# An antibody Fv against a glutaredoxin domain-containing protein

## The starting design

The target is a glutaredoxin domain-containing protein, and the binder is an antibody Fv with a heavy chain (HC) and a light chain (LC). All structures and binding outcomes here are computed, and none comes from an experiment.

Target: MIKVYTTEGCPWCTKAKTYLKTKGIVFQELNIEKDEKARDEMVRKSNQRGVPVLDIDGSIIIGFNKPAIDEAINL

Starting design: VH: QVQLVQSGGEVKKPGASVKVSCKASGYTFTDYLLSWVRQAPGQGLEWMGWIDPDDGDTNYEQKFQGRVTMTTDTSTGTAYMELRSLTSDDTAVYYCARDPSSNGLYLPGFYMDVWGQGTTVTVSS VL: DIQLTQSPDSLAVSLGERATINCKSSQSLYRHAFYIESLAWYQQKPGQPPKLLIYWASTRASGVPDRFSGSGSGTDFTLTISSLQAEDVAVYYCQQAYEPPLTFGGGTKVDIK

Modelled complex:
Amino acid sequence: MIKVYTTEGCPWCTKAKTYLKTKGIVFQELNIEKDEKARDEMVRKSNQRGVPVLDIDGSIIIGFNKPAIDEAINL
Amino acid sequence: QVQLVQSGGEVKKPGASVKVSCKASGYTFTDYLLSWVRQAPGQGLEWMGWIDPDDGDTNYEQKFQGRVTMTTDTSTGTAYMELRSLTSDDTAVYYCARDPSSNGLYLPGFYMDVWGQGTTVTVSS
Amino acid sequence: DIQLTQSPDSLAVSLGERATINCKSSQSLYRHAFYIESLAWYQQKPGQPPKLLIYWASTRASGVPDRFSGSGSGTDFTLTISSLQAEDVAVYYCQQAYEPPLTFGGGTKVDIK
């Protein structure tokens, strides 16, 4: 299961979602400003408050980090 | 030691274009957004837009949309702002400024921690 | 677009006295999910570029003296210089950091009385 934690107006969130879509990867988008449970979950998993955060099968990636994303999706 | 060094002042006629350069040093150029801000004589600050040097993505203020182009050359760590169809209202000091948002991580706050020295552009007939 | 109104337009303050600058936003700058007030303050001395003083409404940037402090929330923000020094003569700008287009207040000129 792949989750992407986002907010409105976040440039790197848009880039992260677009990158996964171009790779044909299905993910659940969780807007942390609209879903407080998702915000709390993200903070617990990543120990910080910034977005995007990607949870790729348990691998937590903080920010739009293409090398880390590529590594996680190749597992 | 983070520095932004801009090109020299320019005098232009109405209808011309200007291209201002901003050379970055002392940090990883592609990790930070770069804003352009101008200041007309005796006036306040006006944000023009930003560029993400990592992929060239831009966000322009609506009044400049269509006549501004922001670009970068990542091999030299240099940003450029071109403003076309100049009028006397474009007479200003033009600044580049670094947004400390880095590593593709958004924490609310688009602000500018390091500024270039400014480039004076004078538009006169 | 978010409009910022600074007051006063100018003030004169005796050396060692308190200077207070207000900034009012046309909408709240609070990001609830992040607990952040998205407002910055800049100092601009004559002939120089702006210098970041405060971000997130109350956090001092690196190297900024303790006499500068920011406060406020929602729509109402204050920059305070607790003991004005000669080198503090400048124009001060607030900036909403909430969303593009980024906008600035009109500035407040601070002089020595």

Numbering runs sequentially along each chain and follows no antibody scheme. Binder residues carry the prefix HC or LC.

CDR-H3 lies across the middle of the site. HC G104 and HC Y106 form backbone-to-backbone hydrogen bonds with target F64 and V51, respectively, and HC L105 rests against target G50, V51, I62 and G63. HC L33, S101, Y106 and F110 gather around target P11 and W12, while HC D52 and D55 form salt bridges with target K15. In CDR-L1, LC R31 pairs with target E33, and LC A33 and F34 lie against target I32 and its surroundings.

## Around target P11, W12 and V51

Round 1 models HC L105I + HC F110Y + LC F34Y, which appears to impair binding severely. In the starting design, HC L105 and LC F34 both meet target V51, and HC F110 covers target P11. The variant cannot be placed reliably on the target, so its contacts are unknown. Earlier branching or the added hydroxyls may fit these largely nonpolar spots poorly, but no single mutation can be blamed.

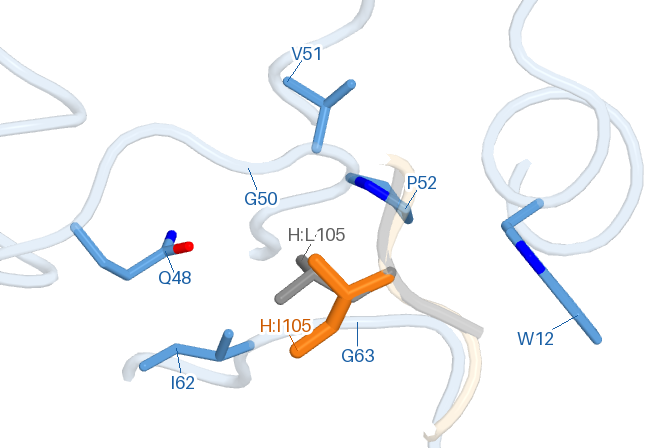
HC L105I near target G50, V51, I62 and G63, with the old side chain gray, the new one orange and target residues blue. Dashes in these pictures mark polar contacts in a single prediction; only those that persist from model to model count as bonds in the text.

In round 2, HC L33F + HC P108G + LC E37N greatly helps predicted binding. HC L33 touches only target W12, whereas phenylalanine also reaches P11, plausibly because a broad ring suits both of these cyclic side chains. The other two positions make no lasting target contact before or after.

Elsewhere, HC D57 gains a salt bridge to target K15, and LC H32 and Y35 gain hydrogen bonds to target R39. HC Y106 loses its hold on target T7, and HC L107 on R49 and G50. The loops may be settling differently, though the credit cannot be divided among the mutations. All three carry forward in the best design so far.

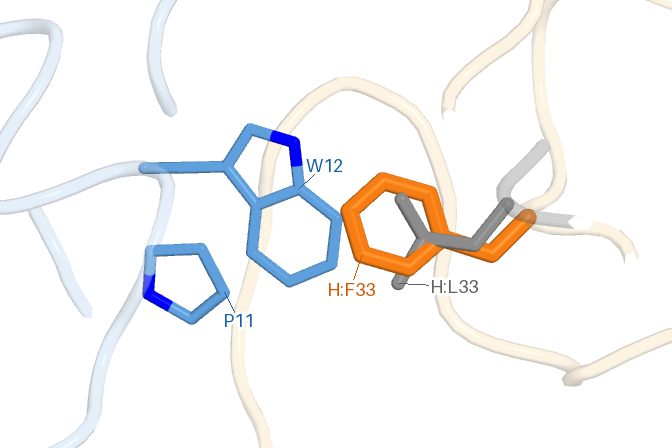
HC L33F beside target P11 and W12.

The round 3 variant, HC D57E + HC S101H + HC Y106D, is predicted to perform far worse than the best design so far. HC E57 keeps the salt bridge to target K15, but HC H101 only grazes target W12, where serine sits snugly. HC D106 retains the backbone bond and contact with target C10 while losing tyrosine's packing against W12 and V51. A charge in this nonpolar patch is a likely, though not isolated, cause.

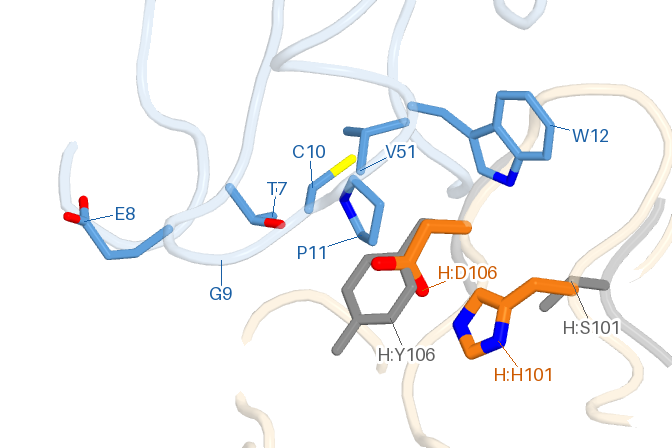
HC Y106D and HC S101H near target C10, P11, W12 and V51.

## CDR-H3 and the target loops at V51 and F64

Round 4 models HC G104V, and binding appears much weaker. The backbone bond to target F64 survives. HC S102 gains a backbone hydrogen bond to target W12 and HC L107 meets target G50, but HC D57 loses its bridge to target K15. These shifts suggest that the loop has to adjust to a side chain here.

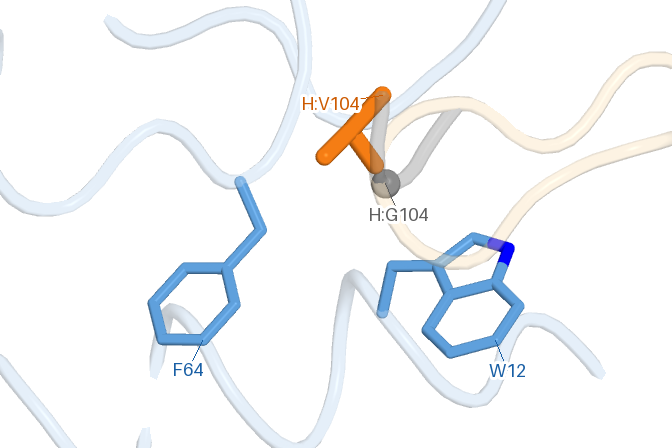
HC G104V near target W12 and F64.

In round 5, HC G104E hurts predicted binding. The bond to target F64 again persists, and the contacts do not explain the loss. Since both a nonpolar and a charged replacement fare worse, the position probably depends on glycine's small size or backbone freedom.

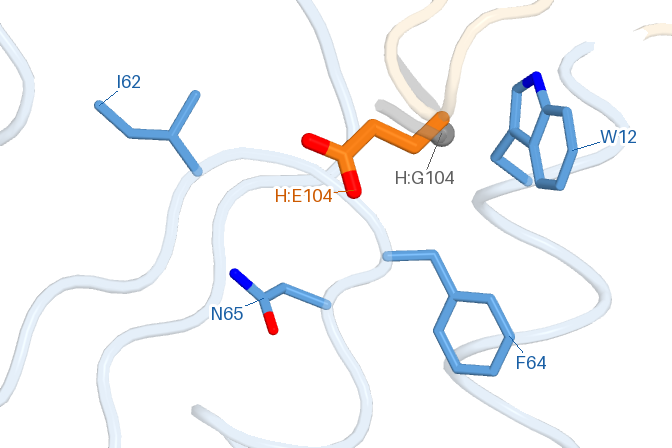
HC G104E near target W12, I62, F64 and N65.

Round 6's HC L105T + HC L107D + LC R31Q is computed to trail the best design so far. Threonine at HC 105 keeps target I62 but gives up G50 and V51, and HC 107 only brushes target G50 in either form. LC Q31 loses arginine's salt bridge to target E33 and its hydrogen bond to the E8 backbone. Reduced nonpolar coverage at HC 105 is one possible explanation.

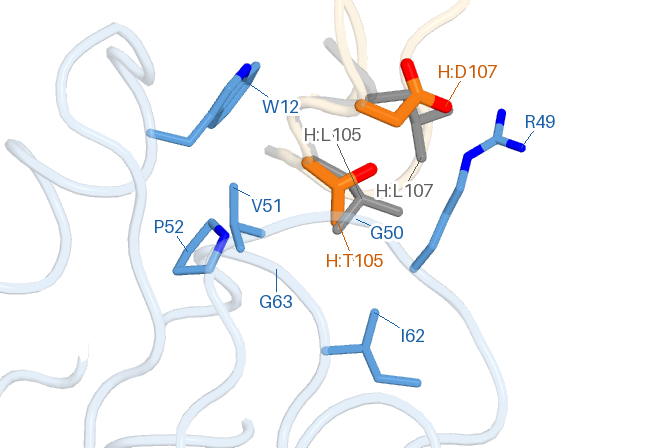
HC L105T and HC L107D near target R49, G50, V51 and I62.

Round 7 models HC Y106I, which appears to weaken binding sharply. Isoleucine keeps the backbone bond and the packing against target C10 and V51, but does not reach W12. New contacts from HC D52 to target W12 and from HC L107 to target R49 and G50 do not compensate. Hydrophobicity alone seems insufficient at this position.

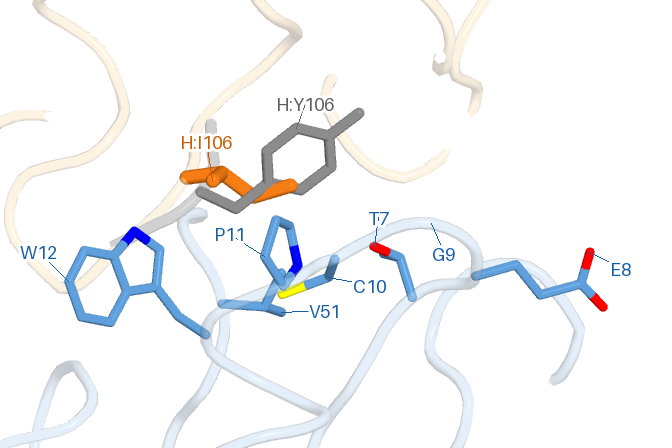
HC Y106I near target C10, W12 and V51.

In round 8, HC W50F + HC L105Y + LC R31S badly hurts predicted binding. The mutations shrink the ring against target P11, put a bulky aromatic beside target V51 and I62, and remove the partner of target E33. No trustworthy arrangement of the complex emerges, so crowding at HC 105 is only a guess.

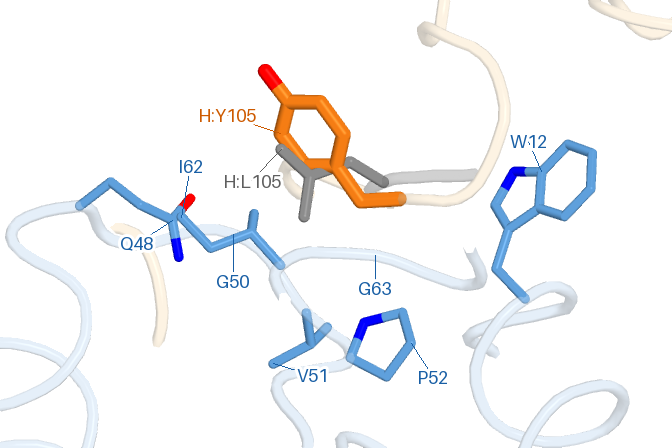
HC L105Y near target G50, V51, I62 and G63.

## CDR-L1 and the contacts around target K15

The round 9 variant, LC R31L, is predicted to outperform the best design so far and takes its place. Leucine only skims target E33, giving up both the salt bridge and the hydrogen bond to the E8 backbone. LC H32 also loses a hydrogen bond to target E36, while HC L107 settles against target G50. The contacts do not readily explain the gain. Arginine's bonds may not repay the cost of fixing a long, charged side chain and stripping away its water.

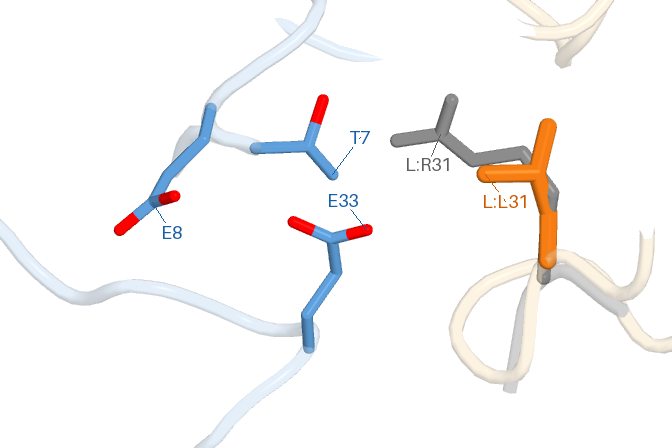
LC R31L near target T7, E8 and E33.

Round 10 models HC D55V + HC L105V + HC L107G, and binding appears to drop steeply. HC V55 cannot form a salt bridge to target K15, and HC D57 loses its own, although HC D54 steps in. HC V105 no longer reaches target V51 or G63, and HC G107 leaves target G50. Charge pairing and packing both suffer, so their shares of the loss are unclear.

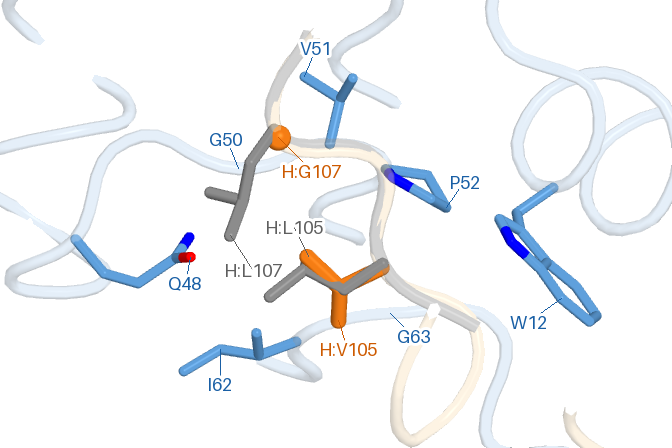
HC L105V and HC L107G near target G50, V51, I62 and G63.

In round 11, HC D55E hurts predicted binding. The longer side chain trades the salt bridge with target K15 for one with K66, and HC L107 slips off target G50. The charge is unchanged, which suggests that aspartate's shorter reach places it better.

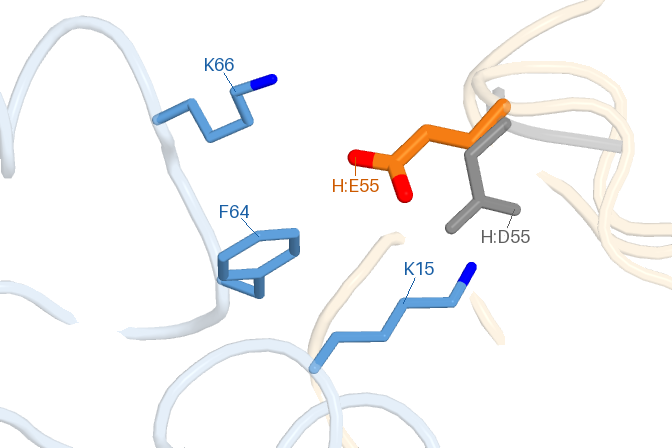
HC D55E with target K15, F64 and K66.

Round 12's LC F34L is expected to bind less well than the best design so far. Phenylalanine lies against target T7 and V51, whereas leucine makes only glancing contact with I32 and R49. HC L107 again loses target G50. The larger, flat ring probably fills this space better.

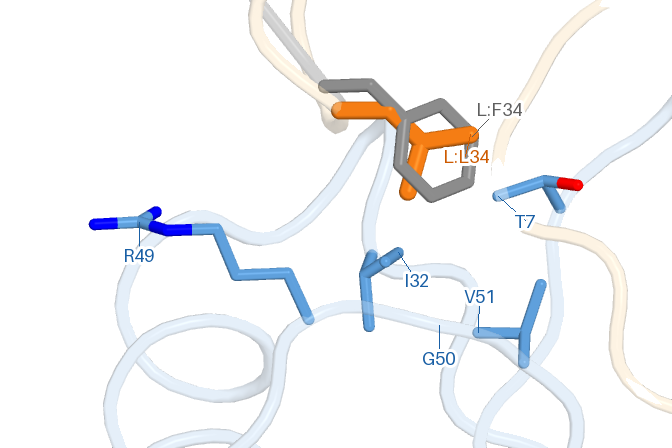
LC F34L near target T7, I32, R49 and V51.

## The center and edges of the site

Round 13 models HC Y106Q, which appears to impair binding heavily. Glutamine keeps the backbone bond and still touches target C10, W12 and V51, but loses G9, and HC L107 leaves target G50. Taken with round 7, this suggests that the site needs tyrosine's broad aromatic surface, which a slim polar side chain cannot replace even when it reaches W12.

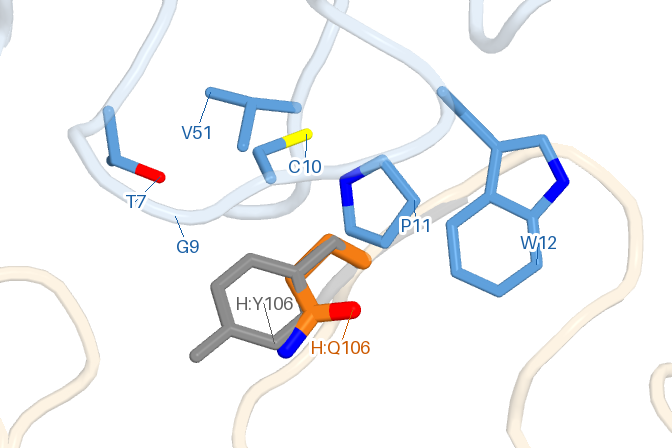
HC Y106Q near target G9, C10, W12 and V51.

In round 14, HC L105S greatly hurts predicted binding. Leucine's close fit against target G50, V51, I62 and G63 gives way to faint contacts, with none to I62. This mutation isolates the position, and serine is probably too small and polar to cover the patch.

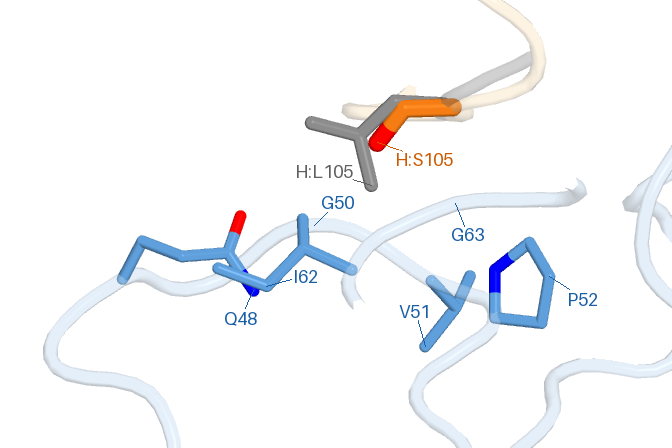
HC L105S near target G50, V51, I62 and G63.

The round 15 variant, HC N103L + LC H32N + LC Y35Q, is computed to fall short of the best design so far. HC 103 stays at the fringe of target G63 and F64. LC N32 loses the backbone hydrogen bond to target R39, and LC Q35 loses both a hydrogen bond and packing there. The weaker hold on R39 is the likeliest cause, though the mutations are not tested separately.

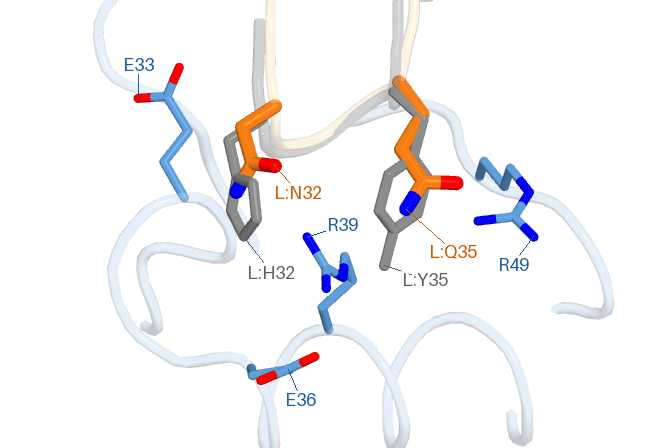
LC Y35Q and LC H32N near target E33, E36, R39 and R49.

Round 16 models HC D57Y, and binding appears to suffer. Tyrosine leans against target K15 but cannot form aspartate's salt bridge. HC Y106 also loses target G9, and LC Y35 loses its hydrogen bond to target R39. The lysine seems better served by an opposite charge than by a ring.

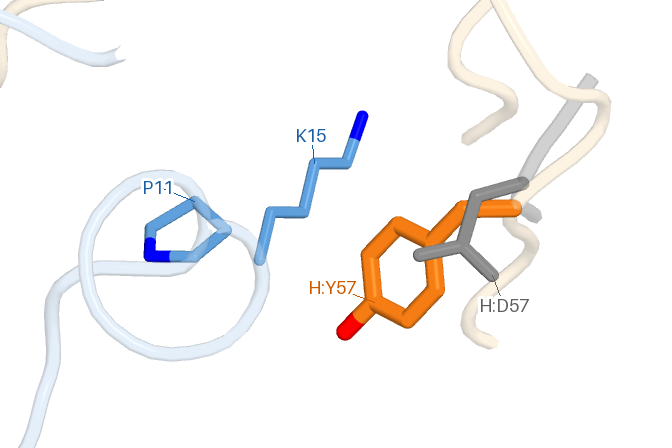
HC D57Y near target P11 and K15.

## The resulting design

The best design overall comes from round 9 and carries HC L33F + HC P108G + LC E37N + LC R31L. It is predicted to bind far better than the starting design, and its interface is modeled with confidence.

Final design: VH: QVQLVQSGGEVKKPGASVKVSCKASGYTFTDYFLSWVRQAPGQGLEWMGWIDPDDGDTNYEQKFQGRVTMTTDTSTGTAYMELRSLTSDDTAVYYCARDPSSNGLYLGGFYMDVWGQGTTVTVSS VL: DIQLTQSPDSLAVSLGERATINCKSSQSLYLHAFYINSLAWYQQKPGQPPKLLIYWASTRASGVPDRFSGSGSGTDFTLTISSLQAEDVAVYYCQQAYEPPLTFGGGTKVDIK

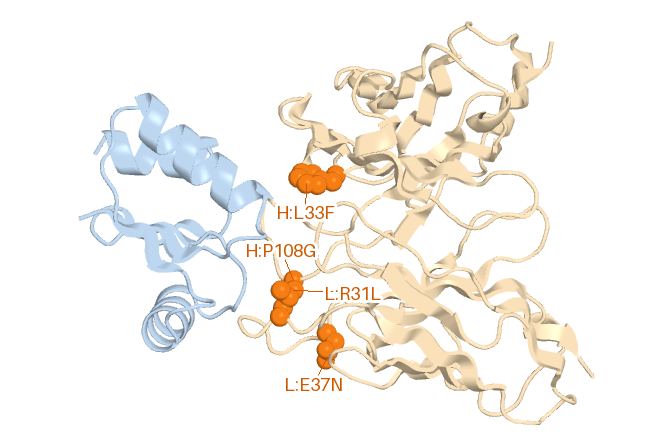
The whole final complex, with the target pale blue, the binder pale orange and side chains that differ from the start as orange spheres.

## What this target wants from a binder

The predictions favor a CDR-H3 that pairs its backbone with target F64 and V51 and presents glycine at HC 104, leucine at HC 105 and tyrosine at HC 106. The leucine covers target G50, V51, I62 and G63, and the tyrosine spans G9, C10, W12 and V51. Every variant that alters this core fares worse, even when the backbone bonds survive.

Around the core, the predictions favor phenylalanine at LC 34 against target T7 and V51, and aspartates at HC 55 and 57 facing target K15. With less certainty, because these come from combined mutations, they also favor phenylalanine at HC 33 over target P11 and W12, and LC H32 and Y35 beside target R39. Leucine is preferred to arginine at LC 31, so a salt bridge to target E33 appears dispensable.

The changes to avoid, by these predictions, are adding a side chain at HC 104, making HC 105 small and polar, removing the ring at HC 106 or LC 34, lengthening the acid at HC 55 and giving up the charge at HC 57.